# Fitting a nanobody to a MarR-type protein

A lysine near the end of a helix, just before a short loop, marks this site on a bacterial HTH MarR-type domain-containing protein. The binder is a nanobody.

Target sequence: MSSRNKNDMKKNPVSENVQLRLEHFLPYRLSILTNKISASIADTYRGKFGLSITEWRIMAVLGEYPKISADEVSIKTQIEKSILSRAIAKLLLRKLIEREFSKTDRRRSILTLTASGMSVYEEVVPLALQYESQLLKCFSGSEYEQFSKLLERLFQHVGKDSAQIL

Starting binder: QVQLQESGGGLVQAGGSLRLSCAASGSISRILMMGWYRQAPGKQREFVAISSISSEFLAGSVKGRFTISRDNAKNTVYLQMNSLEPEDTAVYYCNVLSEDGPYWGQGTQVTVSA

Predicted structure:
């Protein structure tokens, strides 16, 4: 056995055991999967309505939860407030949403879909649900039930001190 | 082959109610989604209601008047249509998405007289 340790003690790239392997790292895997799914759904609305993924997510929340604040939208979407504020400004400019400030809480604004925004929302939702159904073909019914339970379990674990609100 | 049997259409006065049903039969793979579309004369087919694995959603024009429900044991979807208006007059089509692909019914006529 040669004693090559002196030469090997120089800065060699260490074995693969000392590297973060992103393809095995659950947070990275979830991020990439989410990005792929969101991009695919965006194909249903980006060309026709000119909406970004962030803008659509705001509209989707407002379609389910009318008359909520920007802070509540931030919690429900998990979108950073500065990014959210920019997307809200674009939606306001296009008159797809409207905003009213509360007289009793001057820091609160209430957001609502306009009639035009509701029309866009009602056109996109069926297409998004069709995509979800096509996506779930890869699971049996029992596999989907297990996946859904595990996803909720992980969500609850992560959100013990954070935005499980609403 | 999968066959869709639509029923429950007919003539009704404005303000009346109808219940449409669509039963899927034959060699059926797992059903992922069922829904209703309609087409009035001279118009394009339009979305009415959908029941997916995660959500039920209705078009704004029928929200509050129509409801969708499913009986998974019978592979059947229902459209309860209340407070019908002449503008609801159309052929109503059942749509089913299974693992083997989409299927469409032949349609059932709903006519709402003033």

Numbering runs sequentially along each chain, so the site's residues, Y121 to Y144, are always the target's, and swaps are always the binder's. Every structure and outcome here is computed, with nothing measured in a lab. Each design is made from the running best and compared with it.

## Design 1

If built, would a variant with L32P, I53M, L97V and E99D beat the starting binder?

Probably not; it is predicted to fall far short. In CDR1, P32 loses the leucine's contact with target K137. In CDR2, M53 loses L136. In CDR3, V97 leaves S133 and only grazes Q134, although D99 gains a backbone hydrogen bond to K137. Thinner packing may explain the loss, but no single swap can be blamed.

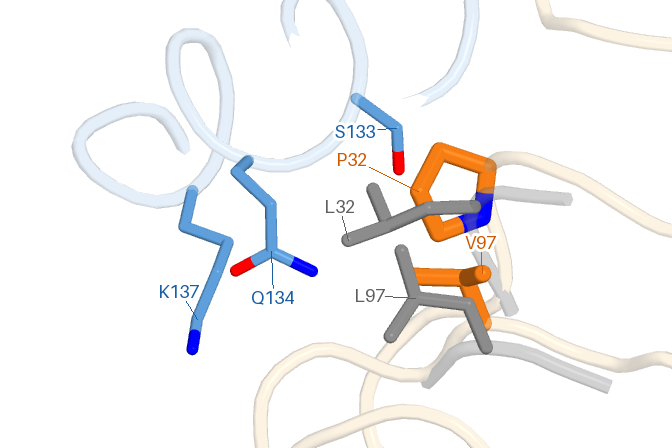
L32P and L97V beside S133, Q134 and K137, with old side chains gray, new ones orange and target residues blue. Only one of the repeated predictions is pictured each time, with dashes for its possible hydrogen bonds; the text goes by what most predictions agree on, which may be fewer bonds.

## Design 2

Say we put E99Q into CDR3. Gain, loss or no real change in binding?

A predicted gain. The glutamate only brushes target K137 and F139, whereas glutamine hydrogen-bonds to the backbone of both. Its amide can donate hydrogen bonds, which a charged carboxylate cannot, and that probably suits carbonyls exposed where the helix ends. Binder L32 also picks up L136. This becomes the running best.

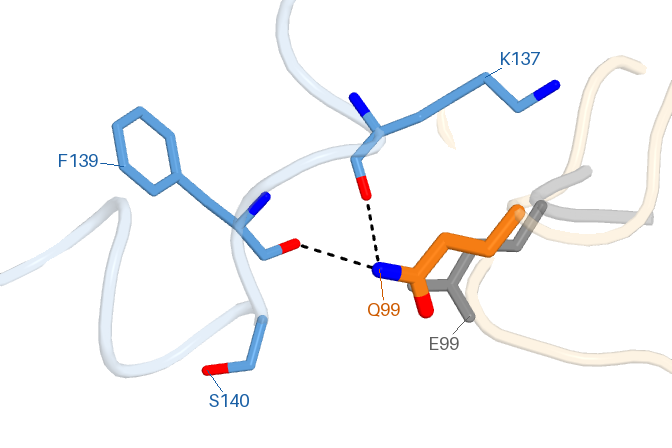
E99Q beside target K137, F139 and S140.

## Design 3

Would you expect F57L to destabilise the complex?

Yes, it is predicted to be much less stable. This CDR2 phenylalanine covers target Y121, E122, V125 and P126. Leucine keeps the last two and adds L129, but loses Y121 and E122. The patch seems to need the ring's breadth as well as its hydrophobicity.

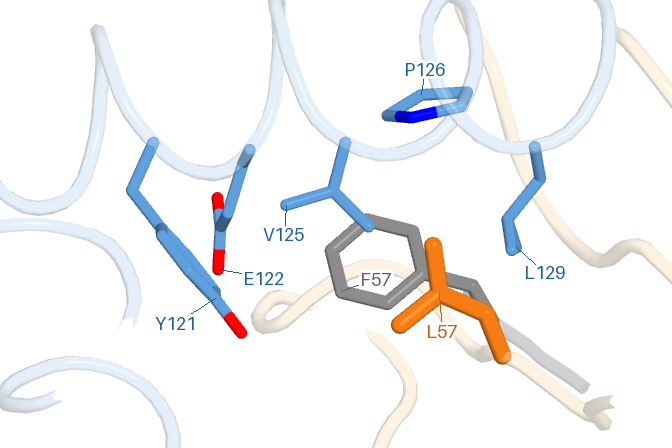
F57L beside target Y121, E122, V125, P126 and L129.

## Design 4

Does L97K make the binder stickier?

No, less sticky, by prediction. The CDR3 leucine rests against target S133 and Q134, while lysine leaves both for Q130. A flexible, charged chain with no salt-bridge partner is probably a poor substitute for compact packing.

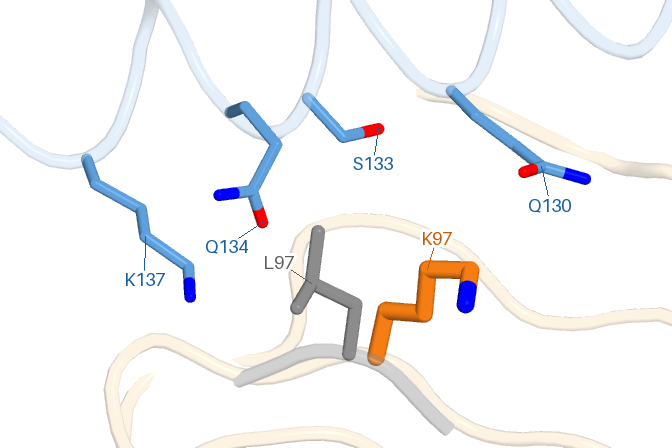
L97K beside target Q130, S133, Q134 and K137.

## Design 5

True or false: with S55Y, the binder falls behind the running best.

True; predicted binding is far weaker. Serine and tyrosine both lie against target L129 from this CDR2 position, so the contacts do not explain the drop. The ring may be too bulky here.

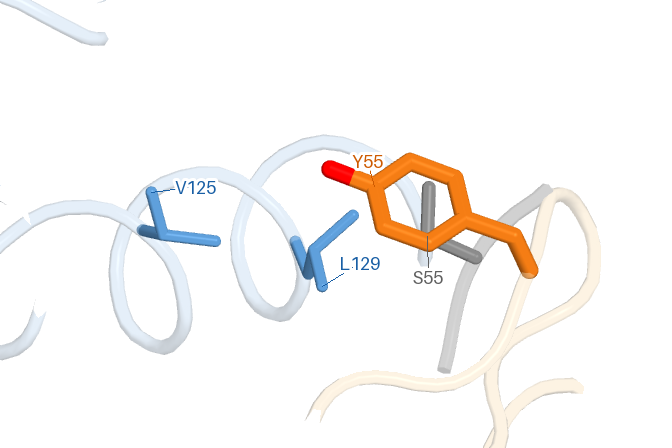
S55Y beside target V125 and L129.

## Design 6

Would a variant carrying R30F, I53V, L97I and P102D outdo the running best?

Most likely, yes; it is predicted to bind better. In CDR1, F30 gives up arginine's hydrogen bond to the target's F139 backbone, keeps S140 and G141, and reaches Y144. V53 stays against Y144, and I97 keeps S133 but drops Q134.

In CDR3, where proline made no lasting contact, D102 hydrogen-bonds to Q134 and forms a salt bridge with K137. Aromatic packing and charge pairing are both plausible contributors, though neither is isolated. All four swaps join E99Q in the new running best.

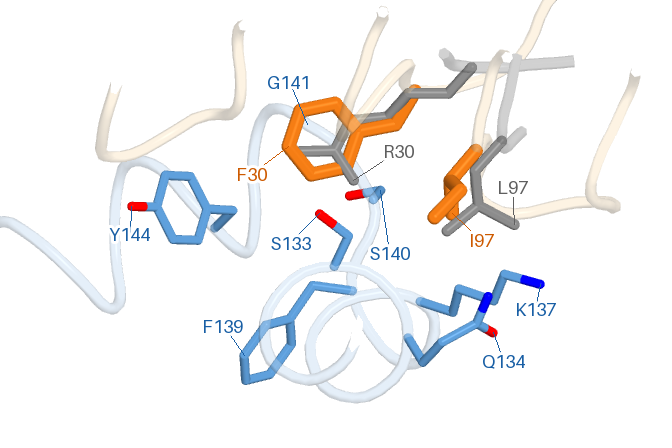
R30F and L97I beside target S133, Q134, K137 and F139 through G141, with Y144.

## Design 7

Suppose we introduce S52D. Does binding rise, fall or hold?

It is predicted to fall. This CDR2 serine only skims target L129, E132 and S133. Aspartate presses against L129 but puts a negative charge near E132, and repulsion probably outweighs the added contact.

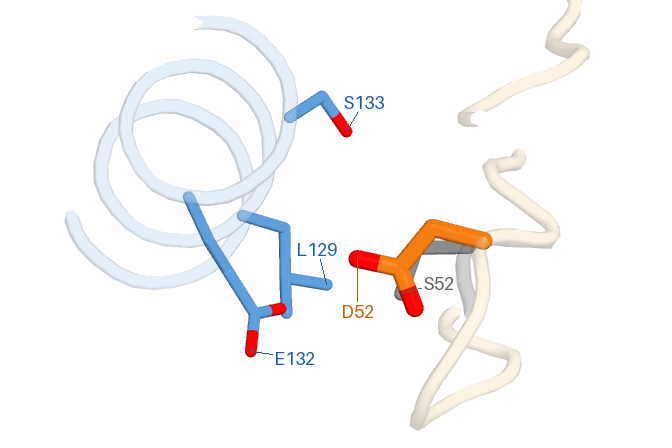
S52D beside target L129, E132 and S133.

## Design 8

Should L32S, S54R, F57E and D102P together unsettle the complex?

Yes, severely, according to the prediction. The variant has no reliable placement, so its contacts are unknown. The swaps remove side chains that served much of the site: L32 against target S133, L136 and K137, S54 bonded to E132, F57 over the Y121 patch, and D102 paired with K137. Their separate costs cannot be told apart.

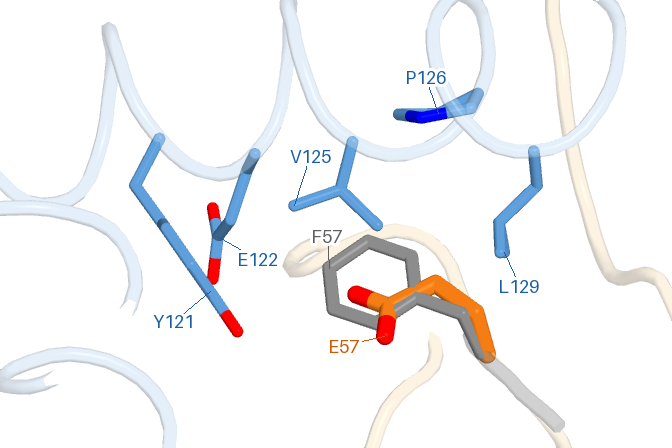
F57E, laid onto the earlier design's pose, beside target Y121, E122, V125, P126 and L129.

## Design 9

Do F30I, S52L, I97L and S98T give a stickier binder?

No, it is predicted to be far less sticky, and how it would dock is uncertain. Losing the F30 ring beside target Y144 could matter, as could crowding from leucine near E132. The CDR3 swaps, by S133 and K137, are chemically milder but cannot be cleared.

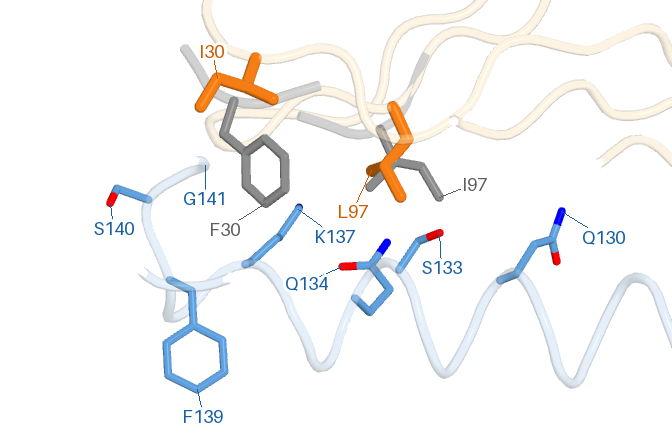
I97L and F30I among target Q130, S133, Q134, K137, F139, S140 and G141.

## Design 10

True or false: L32Q weakens binding.

False; it is predicted to bind about as well. Glutamine keeps leucine's contacts with target S133, L136 and K137 and adds a hydrogen bond to the L136 backbone. Elsewhere, binder K63 loses its salt bridge to E122, so gains and losses may cancel. The running best keeps L32.

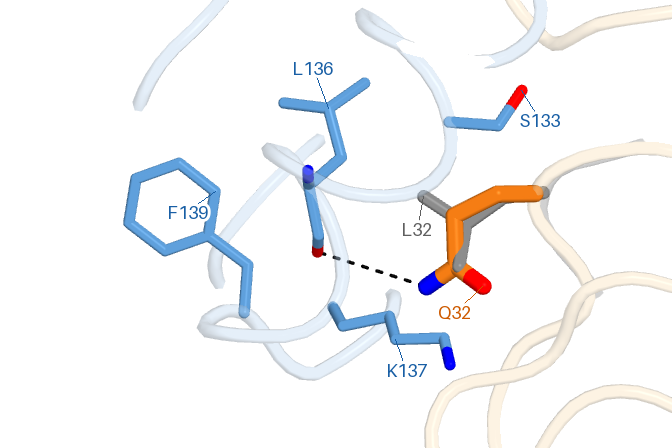
L32Q beside target S133, L136, K137 and F139.

## Design 11

Assuming G101S were made, would it beat the running best?

Probably not; they are predicted to be about even. Glycine and serine alike merely graze target K137 from CDR3, so the added hydroxyl seems to find no use. G101 stays.

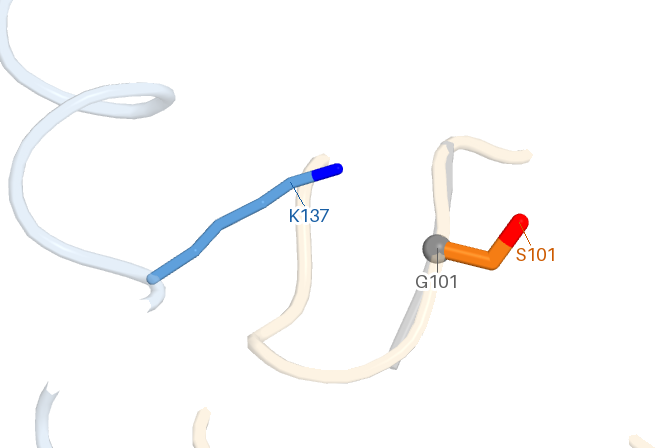
G101S beside target K137.

## Design 12

Say we engineer in L32P alone. Gain, loss or no real change?

No real change is predicted. Proline keeps target S133 and L136 but loses K137, as does binder Q99. Meanwhile F30 and V53 both reach L136, perhaps compensating. This suggests proline alone may not explain design 1, although the surrounding residues differ. L32 stays.

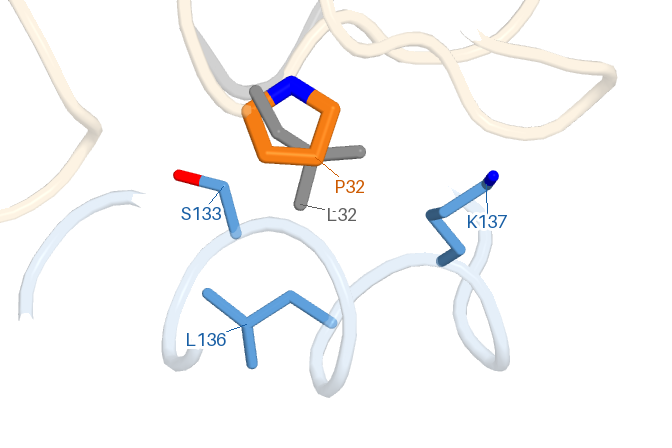
L32P beside target S133, L136 and K137.

## Design 13

Would you expect L32V, S54A, S55G and D102E to destabilise the complex?

Yes, a large loss of stability is predicted. A54 cannot make serine's hydrogen bond to target E132, and G55 loses L129. E102 hydrogen-bonds to Q130 and Q134 but gives up the K137 salt bridge, while V32 and Q99 also lose K137. Design 12 tolerates those last two losses, so suspicion leans toward the CDR2 swaps and D102E.

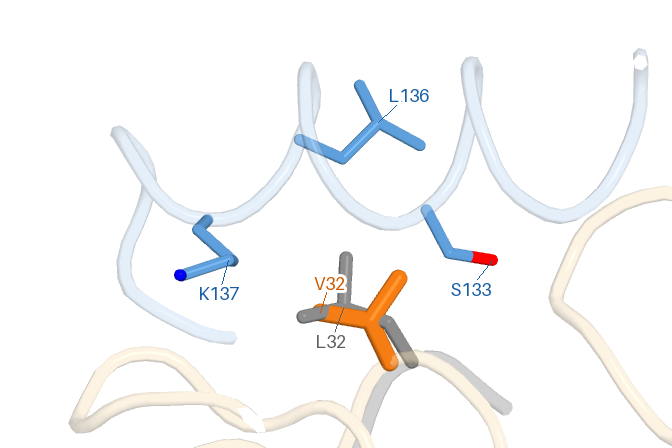
L32V beside target S133, L136 and K137.

## Design 14

Is the binder stickier with L32R, S52K, S54N and I97Y?

No, far less sticky in the model, which finds no dependable pose. All four swaps add bulk along the target helix. R32 could bring positive charge near K137, N54 replaces E132's hydrogen-bond partner, and Y97 may crowd S133. Lysine at 52 might have paired with E132, but any benefit is invisible in this combination.

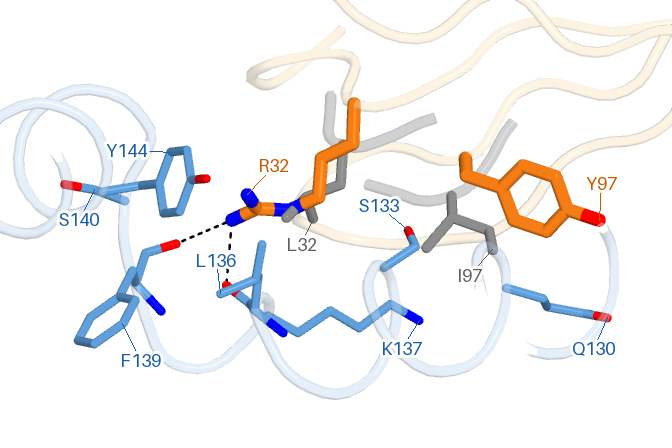
L32R and I97Y among target Q130, S133, L136, K137, F139, S140 and Y144.

## Design 15

True or false: with L32P, S52G, F57L and S98G, the binder no longer matches the running best.

True; predicted binding is much poorer, with no trustworthy pose to inspect. F57L is the leading suspect, since alone it loses target Y121 and E122 and fares badly, whereas L32P alone is tolerated. The glycines could also loosen CDR2 and CDR3.

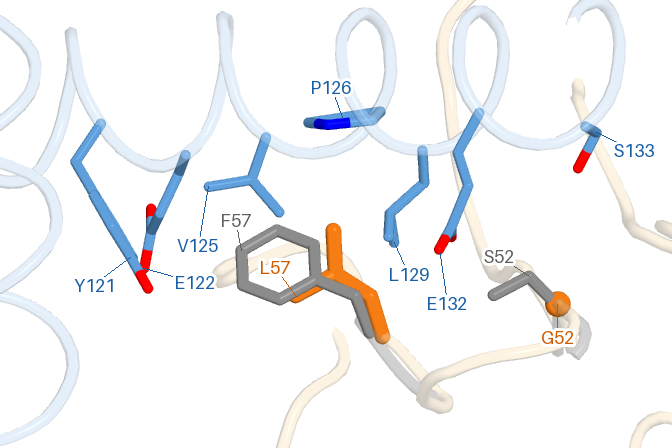
F57L and S52G beside target Y121, E122, V125, P126, L129, E132 and S133.

## Design 16

If V53L were built, would it bind better than the running best?

Probably not; the prediction has them about level. Both CDR2 side chains rest on target Y144, and leucine's extra carbon finds no new partner. V53 stays.

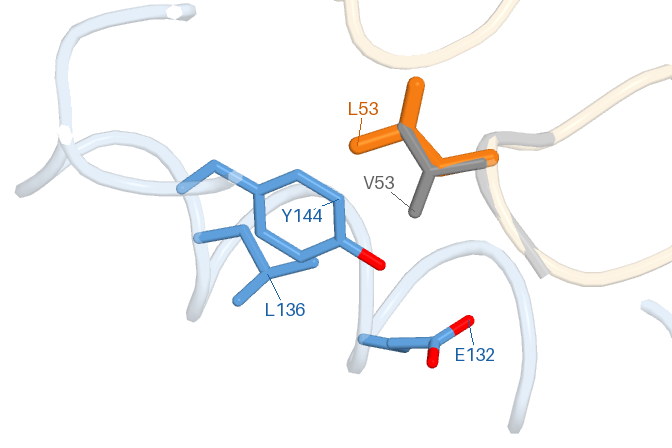
V53L beside target E132, L136 and Y144.

## Design 17

Suppose we make S98G on its own. Is binding gained, lost or unchanged?

Essentially unchanged, by prediction. Either CDR3 residue makes only glancing contact with target K137, so the serine side chain appears dispensable. The running best keeps S98.

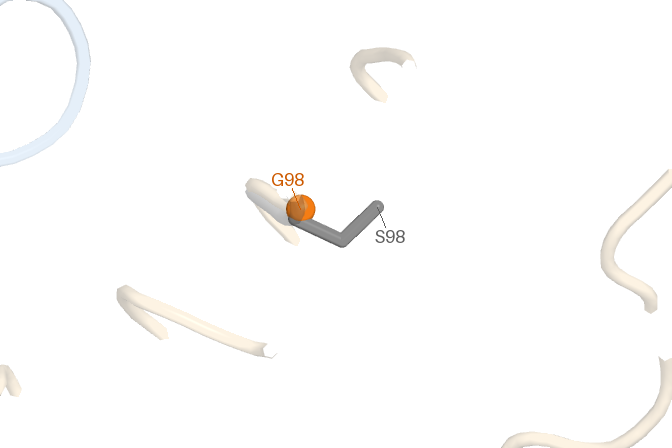
S98G, with no target residue close enough to be drawn.

## What does this target want from a binder?

The overall best is design 6, carrying R30F, I53V, L97I, E99Q and P102D. Its modelled interface is confident, and it is predicted to bind far better than the start.

Final binder: QVQLQESGGGLVQAGGSLRLSCAASGSISFILMMGWYRQAPGKQREFVAISSVSSEFLAGSVKGRFTISRDNAKNTVYLQMNSLEPEDTAVYYCNVISQDGDYWGQGTQVTVSA

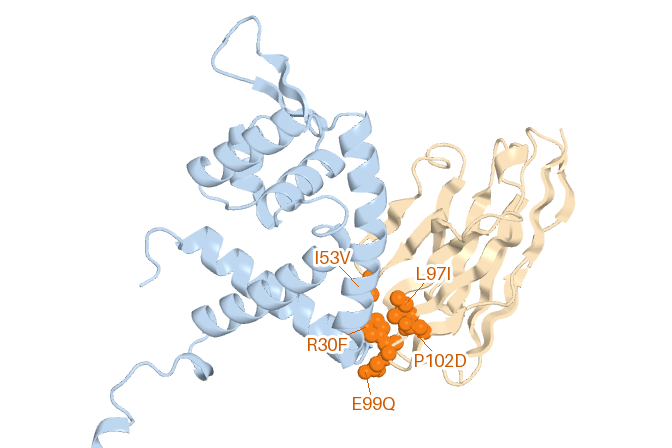
The whole final complex, with the target pale blue, the binder pale orange and side chains changed from the start as orange spheres.

The predictions favor a broad aromatic at binder position 57, over target Y121, E122, V125 and P126, and a hydrogen-bond donor such as Q99 for the K137 and F139 backbone. They favor a branched hydrophobic residue at 97 against S133, and small serines at 52 and 55 near L129.

With less direct support, they favor F30 beside Y144, D102 paired with Q134 and K137, and S54 bonded to E132. Binder F47 and I50 add packing around P126, Y37 bonds to Q130 and K63 pairs with E122, though none of these is varied.

Positions 32, 53, 98 and 101 tolerate the single swaps tried, without predicted gain. The predictions argue against losing the ring at 57, putting a bulky ring at 55, placing an acid at 52 beside E132, or using lysine at 97.